Biochemist: One lysine on our target, a Helicobacter arsenate reductase family protein, sits against both the first and second heavy-chain loops of an antibody Fv.

The target is: MLLFGIKNCGSVQKARKFMDQRGIVYDFIDLKMNAPAKIDIQKWVELKGIEIVLNSKGATYKNLGLKNMDLDLSDKIDLCHKNPLLLKRPIIDNLKNNQILIGFNEEEYKTYFVRSEN

The starting antibody is: VH: EVQLVESGGGLVQPGGSLRLSCAASGFTLSLFDMNWVRQAPGKGLEWVGQIEVFMGQTTTHYAESVKGRFTISRDDSKNSLYLQMNSLKTEDTAVYYCARITSSSGPTLHYWGQGTTVTVSS VL: DIVMTQTPLSLSVTPGQPASISCKSSQSLVDYRGRNLLNWVLQKPGQSPQRLIYEASNRFSGVPDRFSGSGSGTDFTLKISRVEAEDVGVYYCMQVLSLLTFGQGTKLEIK

Here is the predicted structure of the unmutated complex.
Amino acid sequence: MLLFGIKNCGSVQKARKFMDQRGIVYDFIDLKMNAPAKIDIQKWVELKGIEIVLNSKGATYKNLGLKNMDLDLSDKIDLCHKNPLLLKRPIIDNLKNNQILIGFNEEEYKTYFVRSEN
Amino acid sequence: EVQLVESGGGLVQPGGSLRLSCAASGFTLSLFDMNWVRQAPGKGLEWVGQIEVFMGQTTTHYAESVKGRFTISRDDSKNSLYLQMNSLKTEDTAVYYCARITSSSGPTLHYWGQGTTVTVSS
Amino acid sequence: DIVMTQTPLSLSVTPGQPASISCKSSQSLVDYRGRNLLNWVLQKPGQSPQRLIYEASNRFSGVPDRFSGSGSGTDFTLKISRVEAEDVGVYYCMQVLSLLTFGQGTKLEIK
């Protein structure tokens, strides 16, 4: 199970606290140091939509000037891969199934992790 | 609209130098991988080199036939890509294209310029 | 270095008849995700290259459905079900697994 995020992000800290307190094992992937593979980002977009996956309200989106560009979906996925700080955080990816969590929502986390078996 | 326009081609003697330019519009060039591809008269397409961007870092790659003689660079303030060609040989005579890679389905040369002609002749 | 070999190098086709172009790579073009990283492009007379097919078999938007790509690993085929006058030009396969390498090109003419 992978948790993608930034150590100093409030939502990431809440997610890690939730999982650590419950003994849930995960590998933390620091988006400042690592890029998710394009095929994983494509999967996240298929499951949740680009508007959930891409953080268009964040500083990175603004600093890159993306609002003023002529971007299609494939460009947005490529940019997320090349600039991982465009991704909304945290992302929980259970590599064994198609279940992902994007952003921290405590009720969503409770539902997901209480159902440890199907 | 995405557009790429090459310029700077011309006639040059063997051993000479020439700098090609590629002006980009419709996107920020420094956020994407960019390529130079050439085509000698009556011949097929040949990849020349690439400037790769990844997590804000740039790396350049070159075909063996041009390595050490050609340098790819860009000027972000002008949204332009450059190919500096030194120690030119007659076999460098070609139409030169710039092209943008997209990665939506694997690396794909998505946008091509119209080309600029370089002739290396005594 | 990946070598791309196209056959035939030229093809003369009666309008409305099918055409088939073969492309062979010196090594597998399958990436770690199982994708075949082979593209097809067309260069019409006097024009810059234009995209046709990505990942061996997927048409780019705006490419007529008479174009189809197939194959895997090292052996790939581009087919045109009914050749039209606008299809004349040079067809290239291109590997994109490790940088870029083009095949020699196949010139398509109408006879």

What surrounds that lysine?

Structural biologist: Every structure and binding effect here is computed, with nothing measured. Numbering runs sequentially along each chain. Target Lys82 forms a salt bridge with heavy Asp33 and hydrogen bonds with the backbone of heavy Val53 and Met55.

Biochemist: What does the substitution heavy T102N do?

Structural biologist: Computed binding goes down. Heavy Thr102 only grazes target Ser74 and Asp75, and the mutant has no reliable pose, so the cause is unclear.

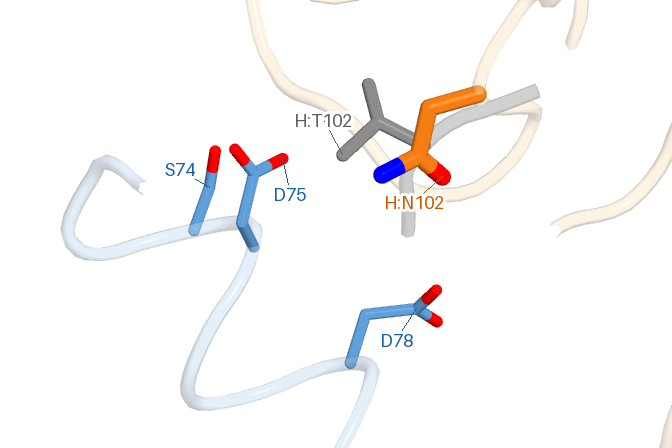
Heavy T102N, with the old side chain gray, the new one orange, and target Ser74, Asp75 and Asp78 blue. Throughout, dashed lines are the polar contacts of just the one model drawn; a bond that most other predictions lack is treated as absent in the text.

Biochemist: And heavy R100N?

Structural biologist: That mutant is less likely to bind, by the model. Heavy Arg100 forms a salt bridge with target Asp75. The new pose is uncertain, but a short, neutral asparagine cannot supply that charge pairing.

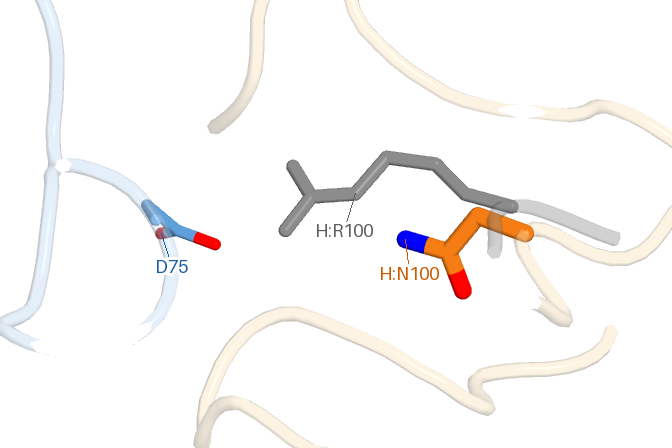
Heavy R100N laid onto the earlier pose, with target Asp75.

Biochemist: What about heavy S103T?

Structural biologist: The modelled interface deteriorates. Heavy Ser103 hydrogen-bonds to target Asp78. Threonine keeps the hydroxyl, so its added methyl may be the trouble, though the mutant cannot be placed with confidence.

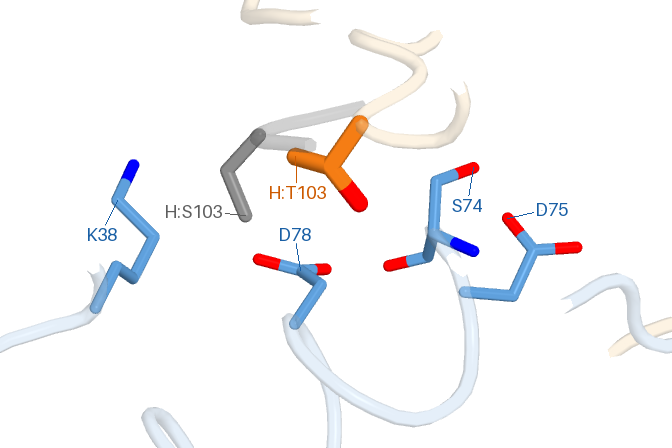
Heavy S103T laid onto the earlier pose, with target Lys38, Ser74, Asp75 and Asp78.

Biochemist: How does heavy M55F fare?

Structural biologist: Computed binding drops sharply. Heavy Met55 rests against target Asn34 and Pro84. A rigid ring may not fit where a flexible chain does, but there is no dependable pose to check.

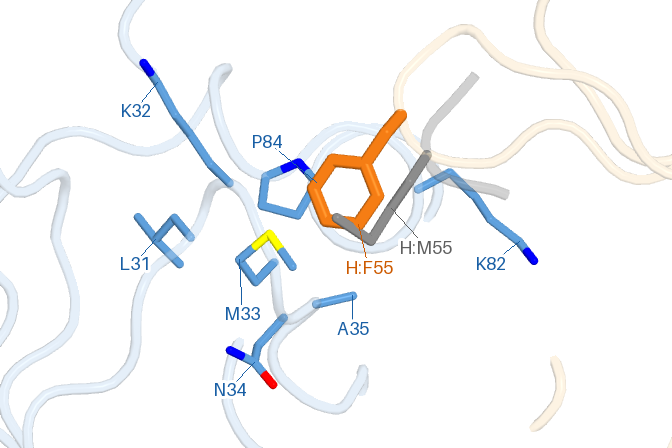
Heavy M55F, with target Leu31 through Ala35, Lys82 and Pro84.

Biochemist: And heavy S105L together with H110K?

Structural biologist: Computed binding goes up, making this the best design so far. Heavy His110 only brushes target Asp72, whereas lysine forms a salt bridge with it. Heavy Ser105 grazes target Gln42, and the leucine finds no stable partner here. The charge pair is a plausible cause, but neither substitution is tested alone.

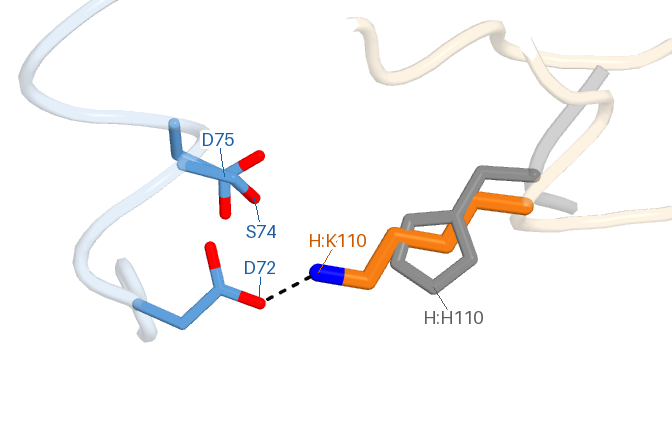
Heavy H110K, with target Asp72, Ser74 and Asp75.

Biochemist: With those carried forward, what does heavy V53W do?

Structural biologist: It makes binding less likely, by the model. The valine's backbone hydrogen bond to target Lys82 gives way to a bond from tryptophan to target Asn83. Contacts appear elsewhere, including a salt bridge from light Arg33 to target Glu46, but apparently do not compensate.

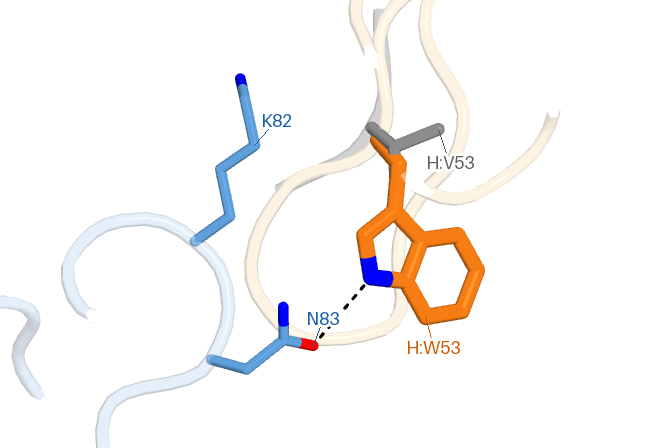
Heavy V53W, with target Lys82 and Asn83.

Biochemist: What about heavy S104G with P107I?

Structural biologist: The modelled interface improves greatly, and both join the best design so far. Heavy Ser104 only skims target Gln42 and Ser74, while glycine hydrogen-bonds to both through its backbone. Heavy position 107 has no lasting target contact before or after. Removing a side chain and a proline ring may let the loop settle closer, though the credit cannot be divided.

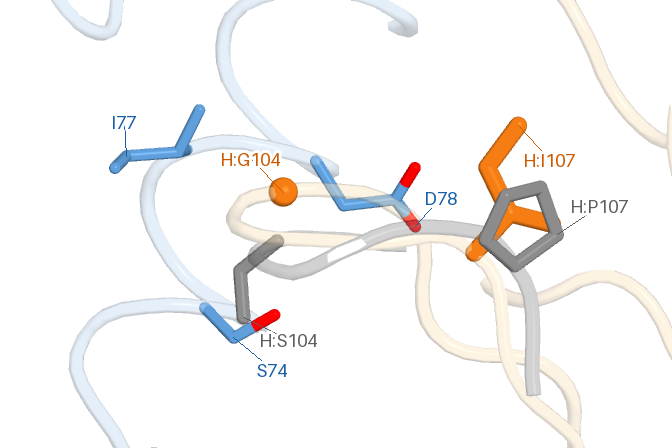
Heavy S104G and P107I, with target Ser74, Ile77 and Asp78.

Biochemist: And heavy F32H with R100K?

Structural biologist: Computed binding falls steeply. Heavy Phe32 lies against target Leu71, Asp75 and Leu79, whereas the more polar histidine merely grazes target Asp78. Lysine at heavy 100 keeps the charge but loses the bridge to target Asp75, and the pose shifts. Either loss could matter.

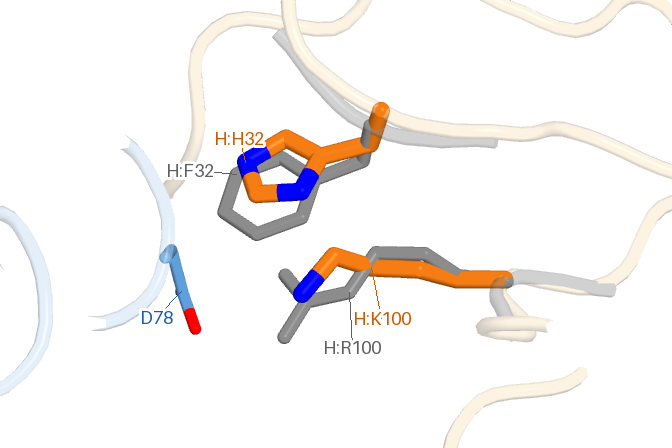
Heavy F32H and R100K, with the old binder laid onto the new pose and target Asp78 drawn.

Biochemist: How about heavy M55L with G104S?

Structural biologist: By the model, this mutant is far less likely to bind. Leucine keeps the backbone bond to target Lys82 and the contact with Pro84, but loses methionine's packing against target Met33, Asn34 and Ala35. Serine touches target Lys38 and gives up glycine's backbone bonds. Both changes may contribute.

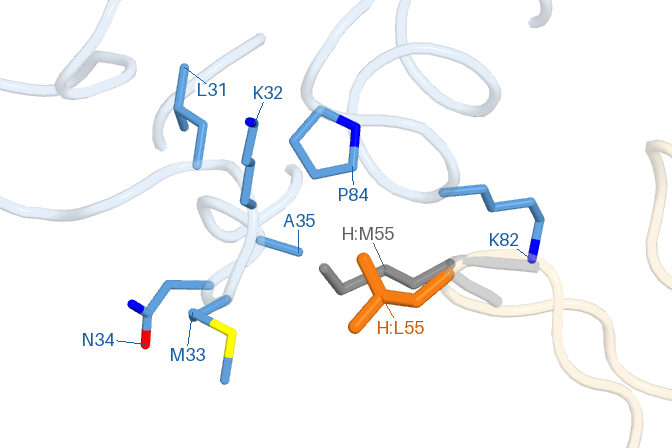
Heavy M55L, with target Leu31 through Ala35, Lys82 and Pro84.

Biochemist: What does heavy T28V do?

Structural biologist: Computed binding declines. Threonine and valine both sit against target Met69, so the contacts do not explain why trading a hydroxyl for a methyl hurts.

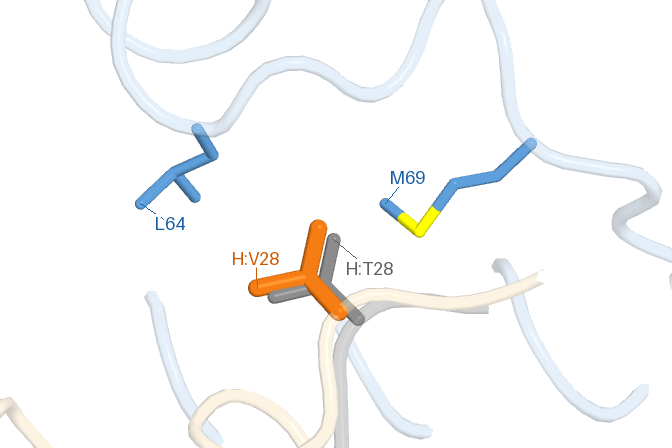
Heavy T28V, with target Leu64 and Met69.

Biochemist: And heavy L31Q?

Structural biologist: The modelled interface deteriorates badly. Heavy Leu31 nestles among target Leu64, Met69 and Leu79. Glutamine keeps only Leu64, although heavy Phe27 picks up target Met69. A polar amide probably suits this greasy patch poorly.

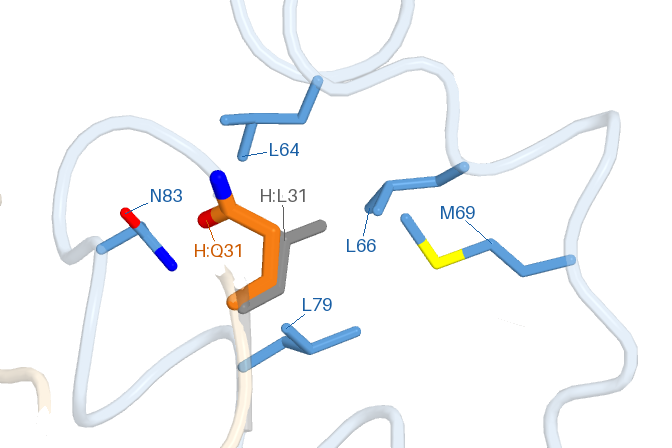
Heavy L31Q, with target Leu64, Leu66, Met69, Leu79 and Asn83.

Biochemist: What happens with heavy M55Y and L105N?

Structural biologist: Computed binding goes far down. In a shifted pose, tyrosine makes new contacts, including hydrogen bonds to the backbone of target Leu31 and Leu85. In the best design so far, heavy Leu105 now covers target Leu73, Ser74 and Ile77; asparagine instead bonds to target Gln42. The new polar contacts seem not to repay the lost packing and the shift.

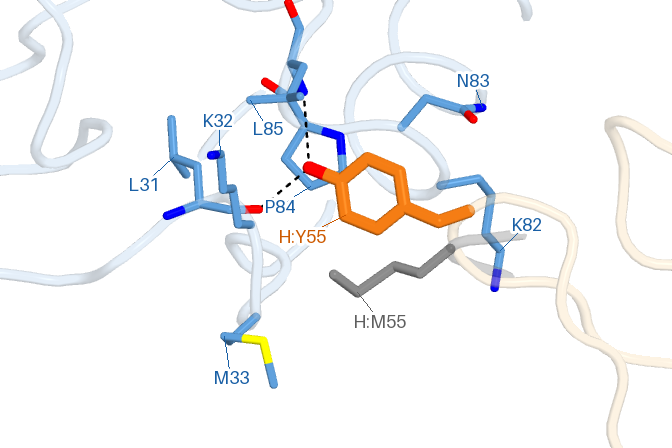
Heavy M55Y, with target Leu31 through Met33 and Lys82 through Leu85.

Biochemist: And heavy D33E with V53Y?

Structural biologist: Binding becomes much less likely, by the model. Both the salt bridge and the backbone hydrogen bond that these positions make with target Lys82 fade to glancing contact. The larger side chains may spoil the spacing around the lysine, even with the negative charge preserved.

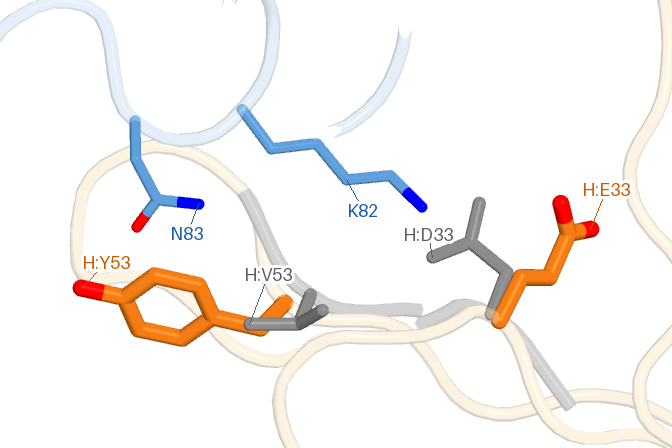
Heavy V53Y and D33E, with target Lys82 and Asn83.

Biochemist: How does heavy I101Q fare?

Structural biologist: Computed binding rises, so this becomes the best design so far. Neither residue holds a contact with the target, but neighbouring heavy Thr102 gains hydrogen bonds to target Asp75, and heavy Gly104 gains a backbone-to-backbone bond with target Ser74. The effect looks indirect, perhaps through loop shape.

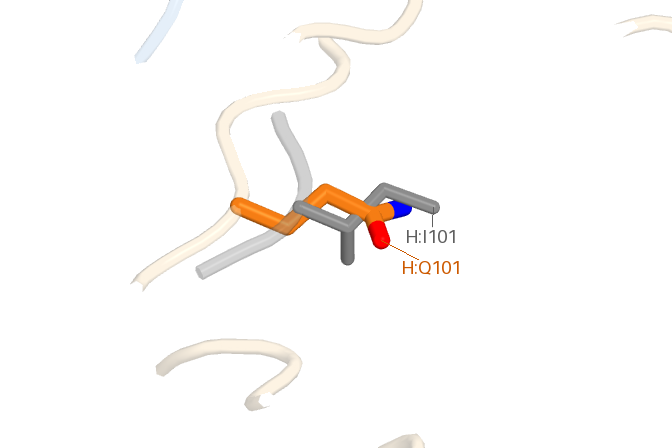
Heavy I101Q, with no target residue near enough to draw.

Biochemist: What about heavy T28P with L105G?

Structural biologist: The modelled interface worsens markedly. Proline rests against target Met69, which threonine now only brushes, but glycine loses leucine's packing along target Leu73, Ser74 and Ile77. Heavy Thr102 also loses hydrogen bonds. The missing leucine is a likely cause, though proline may share the blame.

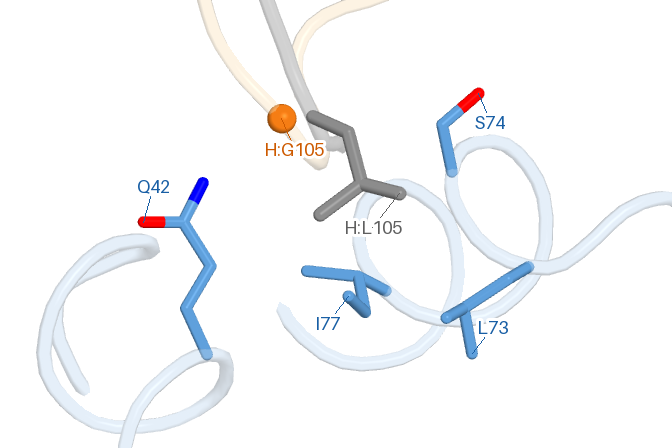
Heavy L105G, with target Gln42, Leu73, Ser74 and Ile77.

Biochemist: And heavy L31G with L105V?

Structural biologist: This mutant is far less likely to bind, by the model. Heavy Leu31 contacts target Leu64, and heavy Leu105 covers the patch around target Ile77. Shortening both probably sacrifices hydrophobic contact, but no trustworthy pose emerges.

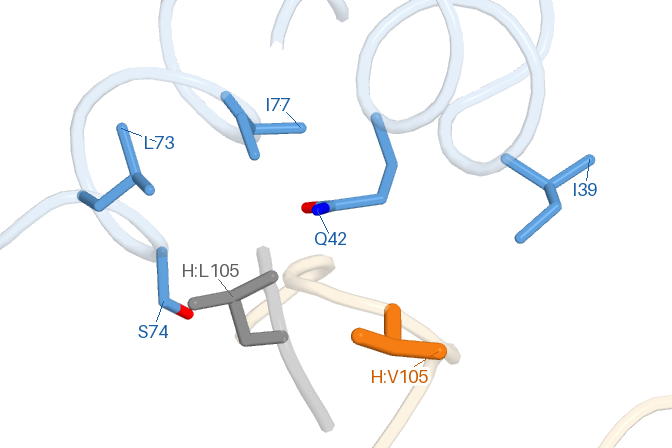
Heavy L105V, with target Ile39, Gln42, Leu73, Ser74 and Ile77.

Biochemist: Which design is best overall?

Structural biologist: The one carrying heavy I101Q, S104G, S105L, P107I and H110K. Its computed binding is far above the start's, and its interface is confidently predicted.

Its sequence is: VH: EVQLVESGGGLVQPGGSLRLSCAASGFTLSLFDMNWVRQAPGKGLEWVGQIEVFMGQTTTHYAESVKGRFTISRDDSKNSLYLQMNSLKTEDTAVYYCARQTSGLGITLKYWGQGTTVTVSS VL: DIVMTQTPLSLSVTPGQPASISCKSSQSLVDYRGRNLLNWVLQKPGQSPQRLIYEASNRFSGVPDRFSGSGSGTDFTLKISRVEAEDVGVYYCMQVLSLLTFGQGTKLEIK

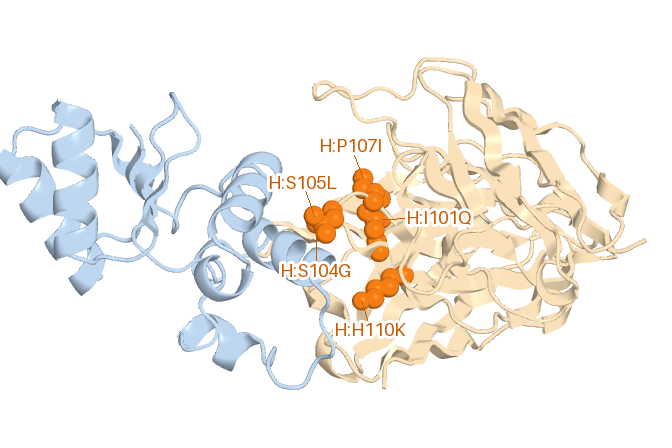
The whole final complex, with the target pale blue, the binder pale orange and side chains that differ from the start as orange spheres.

Biochemist: So what does this target want from a binder?

Structural biologist: The predictions favor an interface carried mostly by the heavy chain, with matched charges: heavy Asp33 against target Lys82, and heavy Arg100 and Lys110 against the acidic patch of target Asp72 and Asp75. They also favor hydrophobic cover, with heavy Leu31 on target Leu64, heavy Phe32 on target Leu79, heavy Leu105 on target Leu73 and Ile77, and flexible heavy Met55 by target Asn34 and Pro84. In the third heavy loop, Gln101, Thr102 and Gly104 go with close hydrogen bonding around target Ser74 and Asp75.

They disfavor aromatic bulk at heavy 53 and 55, polar or shortened replacements for the two leucines, and even mild swaps at heavy 28, 102 and 103. The preferences at heavy 32, 33, 104, 105 and 110 are less certain, because they rest on paired substitutions.